# Reshaping a minibinder for an archaeal folate enzyme

An isoleucine sits at the start of a helix on this target, just beyond a strand and a short glycine-serine loop. Its branched, oily side chain is the landmark of the site, and the starting minibinder gathers around it. The target is the bifunctional folylpolyglutamate synthase/dihydrofolate synthase from Candidatus Methanofastidiosa, or possibly one domain of it.

Target sequence: MLLVGISSDKDLKGILKEFSKISKKIVLTTLPPRCANINTLEDIAKKYFEEIYSFEDPLEAYDFSMSNLYKDEILLLTGSIYVAGYILKGKGLFDS

Starting binder, 63 residues: MVRIFKVESMEDFFKLVKILRRKYPGKRLVAIIQMLDEEEIGYFEELARMLGQSPKYSYEDVQ

A model of the two together, with the target as the first chain:
């Protein structure tokens, strides 16, 4: 499962197109001010993905992703290191 | 479990996903995989350290 937020200065279309080679399902999120807003990501993702779930709050995006993750499925948290850091801190995930 | 990785390209990203599926079959893995600009490397290293991982962790390090 892909969980993706992308900085607004990146090639949003190119990145989302490449990620669509991994899965037809994506969970989108954002983190102001660096990341592209959710509507922009959705508009692009509709061209490449069949199943799109969007969350303004990365913590809600993470909770949704984990609740829907199959036991043999990997969550791929990618696109923005700042989204990753926000989730790690907000969910207290440093105790592996 | 949570693991963090840096990759240099989308090609390396795809290779890493294949490796992780073989190495962690049937496990719920959160893989944080990032292509980083120079200014982002310091933050990546901070997050890796807080996770108890090497800050130079890459897909080749999982071999």
């Amino acid at each position: 499962m892909l969980l993706v937020g992308i900085s607004s200065d990146k090639d949003l279309k190119g990145i989302l197109k490449e990620f669509s080679k991994i899965s037809k399902k994506i969970v989108l999120t954002t983190l102001p001010p660096r990341c592209a807003n959710i509507n922009t990501l959705e508009d692009i993702a509709k061209k490449y993905f069949e199943e799109i779930y969007s969350f303004e709050d990365p913590l809600e995006a993470y909770d949704f992703s984990m609740s829907n993750l199959y036991k043999d499925e990997i969550l791929l948290l990618t696109g923005s290191i700042y989204v990753a850091g926000y989730i790690l801190k907000g969910k207290g995930l440093f105790d592996s | 479990m949570v693991r963090i990785f840096k990759v240099e390209s989308m090609e390396d990203f795809f290779k890493l996903v294949k490796i992780l599926r073989r190495k962690y079959p049937g496990k719920r893995l959160v893989a944080i995989i990032q292509m980083l600009d120079e200014e982002e490397i310091g933050y990546f290293e901070e997050l890796a350290r807080m996770l108890g991982q090497s800050p130079k962790y890459s897909y080749e390090d999982v071999q």

All the structures and binding effects here are computed, not measured.

At the outset, the binder's second strand pairs with the target strand running from L75 to T78. Its first helix lies against target E18, F19, K21 and I22. Its second helix covers the landmark isoleucine, I81, along with target Y82, G85, L88 and F94. Each candidate makes several replacements in the reference, meaning the best design so far, and is judged against it.

## L29F/E40L/F44L

The predicted binding change for L29F/E40L/F44L is a decrease. On the binder's pairing strand, F29 keeps leucine's contacts with target I74 and L75. In the second helix, L40 still meets target I81 and Y82, but the smaller L44 lets go of I81. Binder Q34 also loses a hydrogen bond to the target's L77 backbone. Either loss may contribute, and the starting design remains the reference.

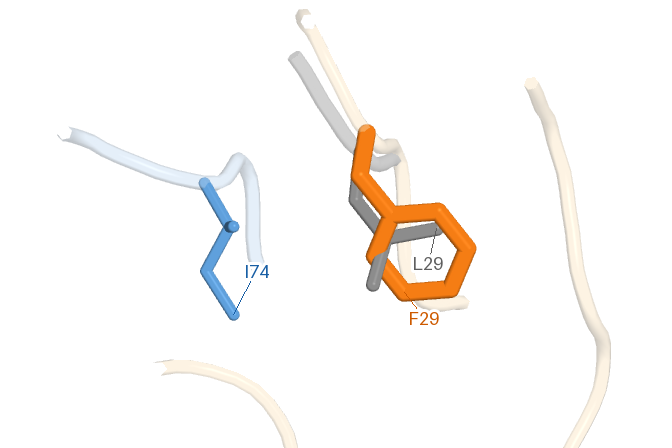
L29F beside target I74, with the old side chain in gray, the new one in orange and the target in blue. The close-ups each come from a single predicted structure, whose polar contacts are dashed; some don't hold up in repeat predictions, and the text doesn't count them.

## F13M/V17H/L47R

Introduced into the reference, F13M/V17H/L47R produces a large loss in predicted binding. In the binder's first helix, M13 keeps the same partners, while H17 trades target L76 for I22. The likeliest problem lies in the second helix, where L47 rests against target I81, G85, L88 and F94. Arginine gives up that nonpolar patch and puts a positive charge near target K89.

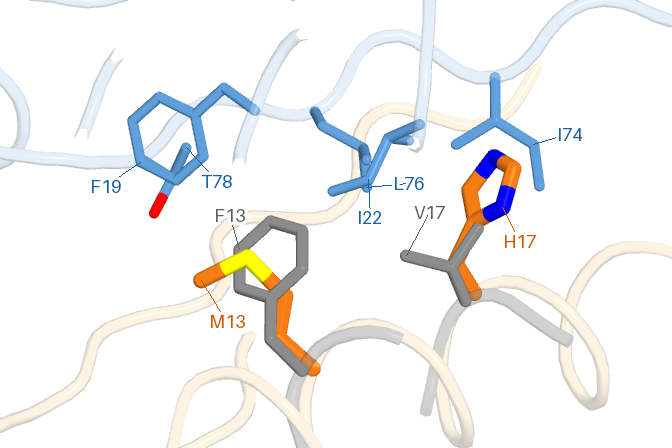
F13M and V17H with target F19, I22, I74, L76 and T78.

## R21A/V30A/A31E/L47N

The computed effect of R21A/V30A/A31E/L47N on binding is strongly detrimental. No reliable bound arrangement emerges, so only the old contacts offer clues. Binder V30 sits against target Y62, M66 and L75, a surface alanine would cover less well. L47N makes a hydrophobic contact polar, A31E puts a charge on the pairing strand, and R21A shortens a side chain that grazes target I22 and I74. Their contributions cannot be separated.

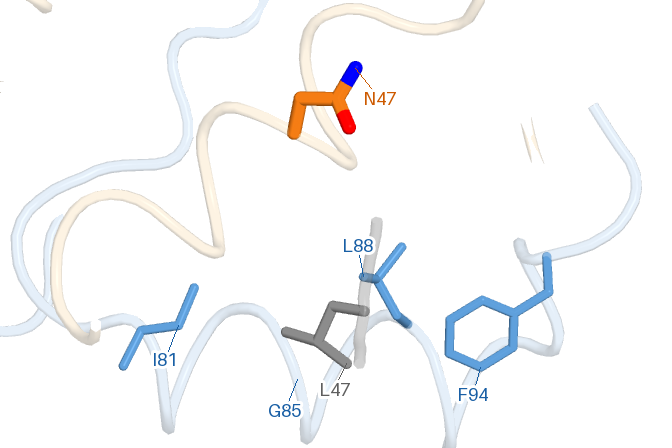
L47N, laid onto the reference's pose, with target I81, G85, L88 and F94.

## I33D/Q34F/Y43I/L51A

The way I see it, I33D/Q34F/Y43I/L51A is a loss for predicted binding. The binder shifts: D33 abandons isoleucine's backbone hydrogen bonds to target L77 and T78 in favor of S80 and I81, while F34 moves over to target I15 and F19. In the second helix, I43 loses target G85 and A51 loses target L88. Fraying at the end of the paired strand plausibly costs more than the new contacts return.

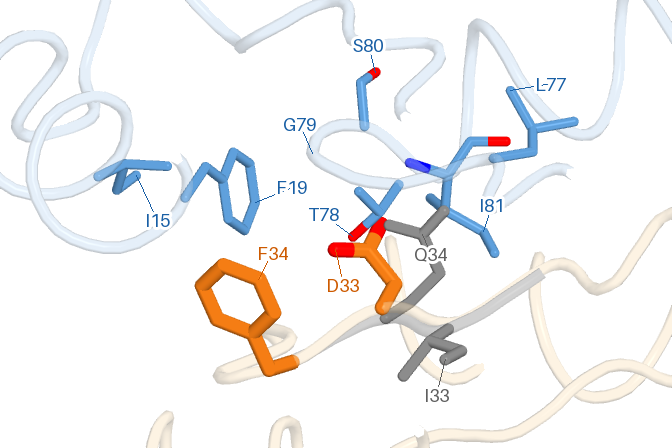
Q34F and I33D with target I15, F19 and the stretch from L77 to I81.

## V2I/P25R/Q34L/E38P

Variant V2I/P25R/Q34L/E38P shows a gain in predicted affinity. On the binder's first strand, V2 only brushes target L88 and L93, whereas the longer isoleucine settles against both. L34 surrenders glutamine's hydrogen bonds to the target backbone and lies against S80 and I81, suggesting that nonpolar packing can serve here instead. Neither binder position 25 nor 38 holds a lasting contact before or after. All four replacements enter the reference.

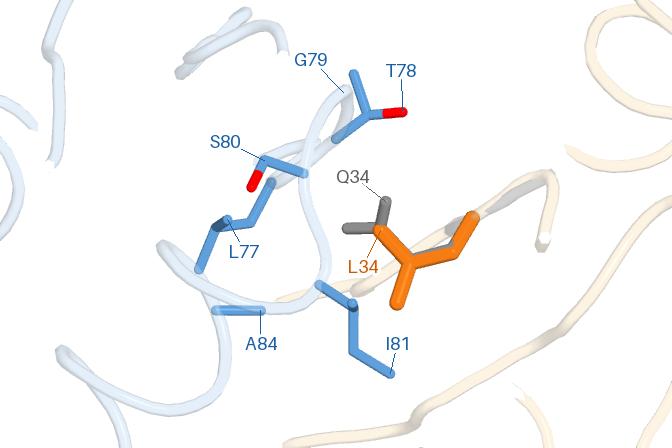
Q34L with target L77, T78, G79, S80, I81 and A84.

## V30W/F44Y

For V30W/F44Y, the modelled change in binding is a steep decrease. Binder W30 loses target M66 but reaches L77, I87, L88 and L93, while Y44 skims target I81 just as phenylalanine does. Touching more residues does not guarantee a better fit. The bulky indole may crowd the paired strands, or the tyrosine hydroxyl may be poorly accommodated.

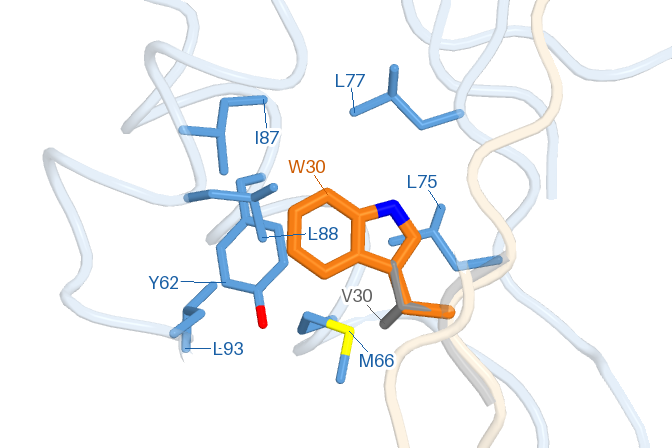
V30W among target Y62, M66, L75, L77, I87, L88 and L93.

## E46D/Y59W

Added to the reference, E46D/Y59W produces a gain in predicted binding. Shortening E46 in the binder's second helix removes a glancing contact with target K89, and binder loop position 59 has no persistent target partner as either aromatic residue. The contacts do not explain this gain. Both replacements carry forward.

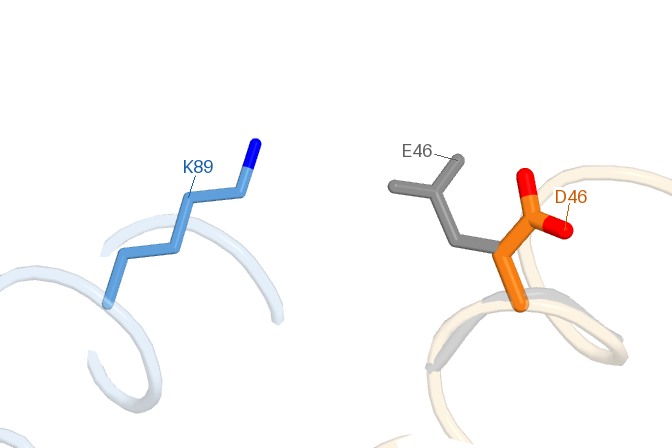
E46D with target K89.

## F13W/M50G/S54D

The effect of F13W/M50G/S54D on binding is predicted to be favorable. Binder W13 keeps phenylalanine's contacts with target F19, I22 and T78, extends to L2 and forms a hydrogen bond with T78. Tryptophan offers a broad ring and an NH donor, which seems a good match for an oily pocket containing a threonine.

Meanwhile, binder G50 nearly loses target F94, loop position 54 stays off the interface, and binder R21 and R28 gain hydrogen bonds to the target backbone. W13 is the most plausible contributor, though it is not tested alone. All three replacements join the reference.

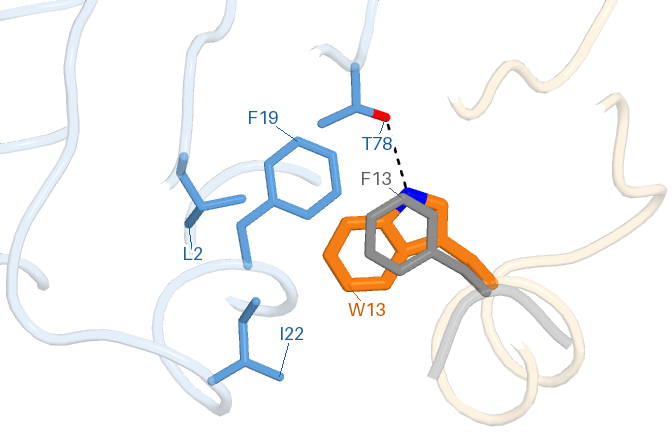
F13W with target L2, F19, I22 and T78.

## I2Q/L34R/D37T/E40A

I read I2Q/L34R/D37T/E40A as a major loss for predicted binding, and the binder can no longer be placed with confidence. In the reference, I2 covers target L88 and L93, L34 and E40 meet target I81, and loop residue D37 forms a salt bridge with target K10. Removing both acids while making two hydrophobic residues polar probably weakens several footholds at once.

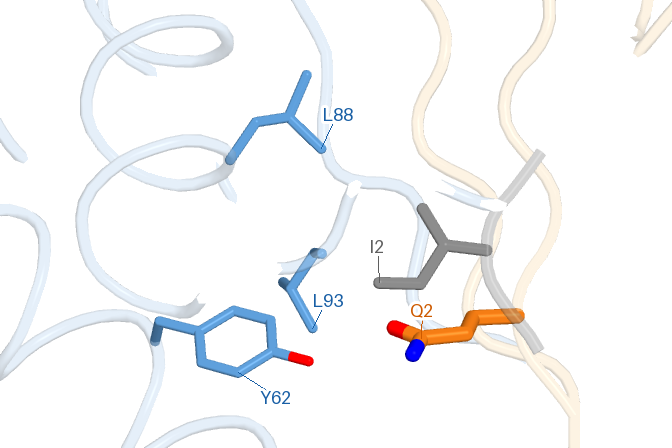
I2Q with target Y62, L88 and L93.

## L29E/I32S/F44Y

With L29E/I32S/F44Y, predicted affinity falls sharply. Binder E29 preserves the backbone pairing with target L75 but loses leucine's contact with I74. Binder S32 gains a hydrogen bond to the target's L77 backbone yet no longer reaches L88, and binder Y44 remains marginal at target I81. The strand appears to need hydrophobic side chains as well as hydrogen bonds, although F44Y may share the blame.

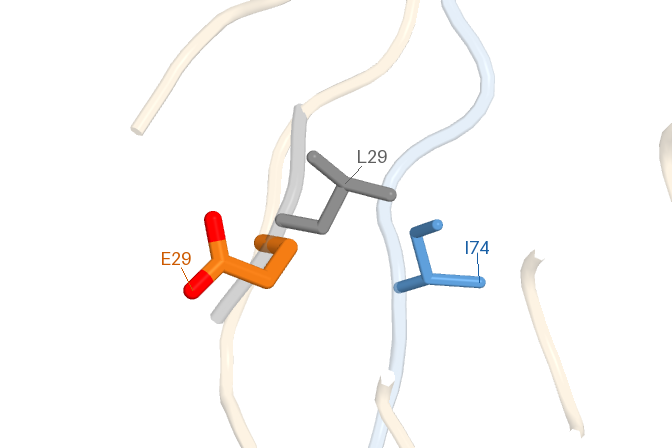
L29E beside target I74.

## M10Q/F14I/A31R

The computed binding change for M10Q/F14I/A31R is a large decrease. In the binder's first helix, Q10 keeps target E18 but loses F19. Binder I14 only grazes target E18, where phenylalanine spans E18, K21 and I22. On the strand, R31 retains its backbone bonds and adds target I74. Thinner packing between the helices is one likely cost, and a charge beside the target's oily strand may be another.

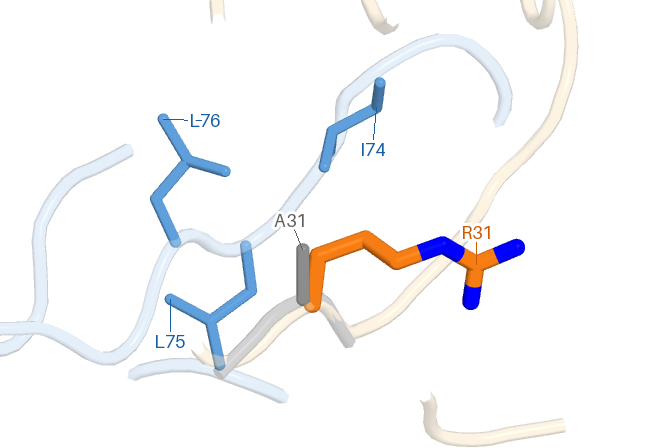
A31R with target I74, L75 and L76.

## V17F/R25Y/L34R/E40R

Placed in the reference, V17F/R25Y/L34R/E40R brings a heavy loss in modelled binding. Some contacts grow: binder F17 adds target I22 and I74 to L76, loop residue Y25 leans on target D72, and R40 hydrogen-bonds to target Y82. However, both new arginines sit near target K10. Repulsion is a reasonable explanation, since a leucine and an acid give way to positive charges beside a lysine.

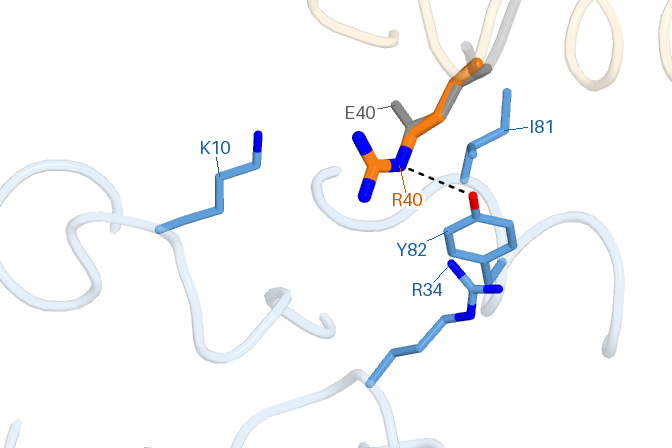
E40R with the target's own K10, R34, I81 and Y82.

## I33E/L34H/D37E/L51I

The predicted effect of I33E/L34H/D37E/L51I on binding is severely detrimental. Much survives: binder E33 keeps its backbone bonds, H34 meets target I81, E37 still pairs with target K10, and I51 holds target L88 and F94. The unchanged binder W13, though, loses both its packing and its hydrogen bond with target T78. A charge at binder position 33, beside that threonine, may disturb the pocket.

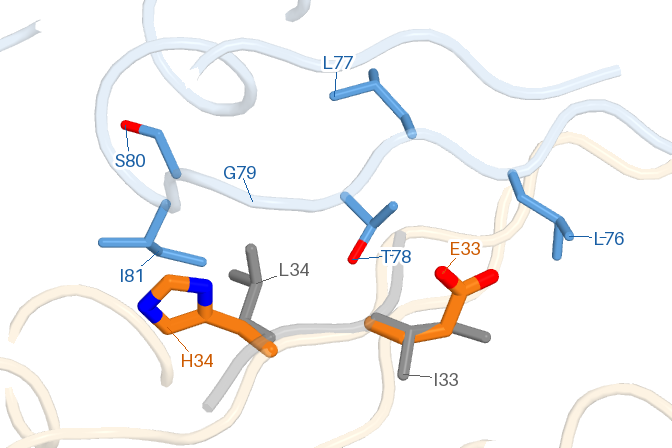
I33E and L34H along target residues L76 to I81.

## F14Y/R28L/L36Y

As I see it, F14Y/R28L/L36Y is a loss for computed binding. Binder Y14 retains target I22 but drops E18 and K21. In the binder's loops, L28 touches target M66 without arginine's hydrogen bond to its backbone or contact with L69, and Y36 comes away from target I81. Each replacement sheds something, so the cost may be shared.

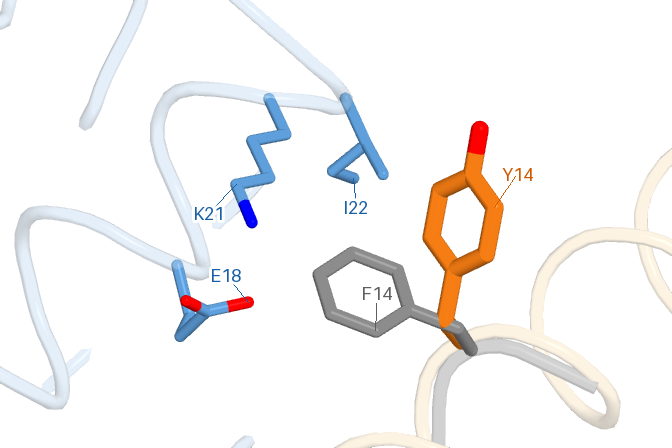
F14Y with target E18, K21 and I22.

## F14L/G50K

Variant F14L/G50K lands at about parity in predicted affinity. Binder L14 keeps only target K21, but binder M10 and V17 pick up target I15 and I22 respectively. In the second helix, K50 rests on target F94, presumably through its hydrocarbon stem, while L47 loses target L88. Gains and losses may cancel, and the reference stays as it is.

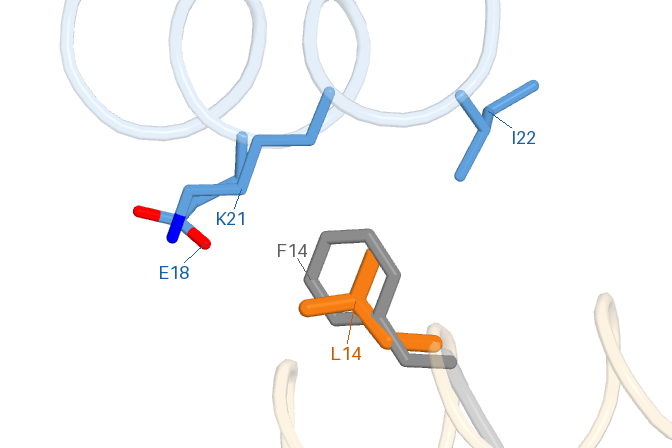
F14L with target E18, K21 and I22.

## R25M/I32S/L36Y/L51M

The expected binding change for R25M/I32S/L36Y/L51M is a large decrease. Binder S32 swaps isoleucine's packing for a hydrogen bond to the target's L77 backbone, and M51 retains only target F94. Target L88 thereby loses both partners, and binder L47 leaves it too. Binder Y36 misses target I81, while M25 settles against target D72. Uncovering L88 is a plausible cause, consistent with the earlier I32S candidate.

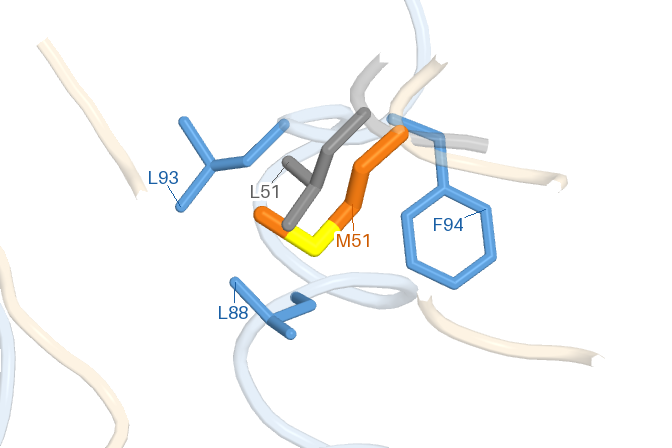
L51M with target L88, L93 and F94.

## The final design

The best design is the reference established by F13W/M50G/S54D, which also carries V2I/P25R/Q34L/E38P and E46D/Y59W. Its predicted binding is far better than the starting design's, and its interface is modelled with confidence.

Final sequence: MIRIFKVESMEDWFKLVKILRRKYRGKRLVAIILMLDPEEIGYFEDLARGLGQDPKYSWEDVQ

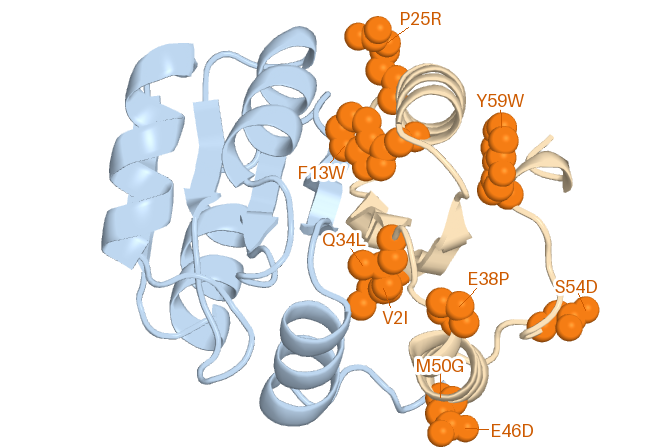
The whole final complex, with the target in pale blue, the binder in pale orange and side chains that differ from the start as orange spheres.

## What this target wants

The predictions favor a binder strand whose positions 29, 31 and 33 make backbone hydrogen bonds with target L75, L77 and T78. Its side chains are best kept nonpolar and modest in size: L29 against target I74, V30 against target Y62 and M66, a small A31, I32 against target L77 and L88, and an uncharged I33.

On one side, they favor binder W13 in the pocket formed by target L2, F19, I22 and T78, supported by hydrophobic M10, F14 and V17 on the binder. Leucine appears tolerable at position 14, at least alongside G50K. Binder R21 and R28 add hydrogen bonds to the target backbone.

On the other side, aliphatic binder residues I2, L47 and L51 cover the patch around target L88. Binder L34, L36, E40 and Y43 surround target I81, and an acid at binder position 37 pairs with target K10. Binder position 50 seems forgiving.

Because replacements come in groups, the warnings are inferences. The predictions disfavor positive charge at binder positions 34, 40 and 47, near target K10 or K89. They also disfavor polar or oversized side chains along binder positions 29 to 33, and replacements that strip the hydrophobic cover from target I81 or L88.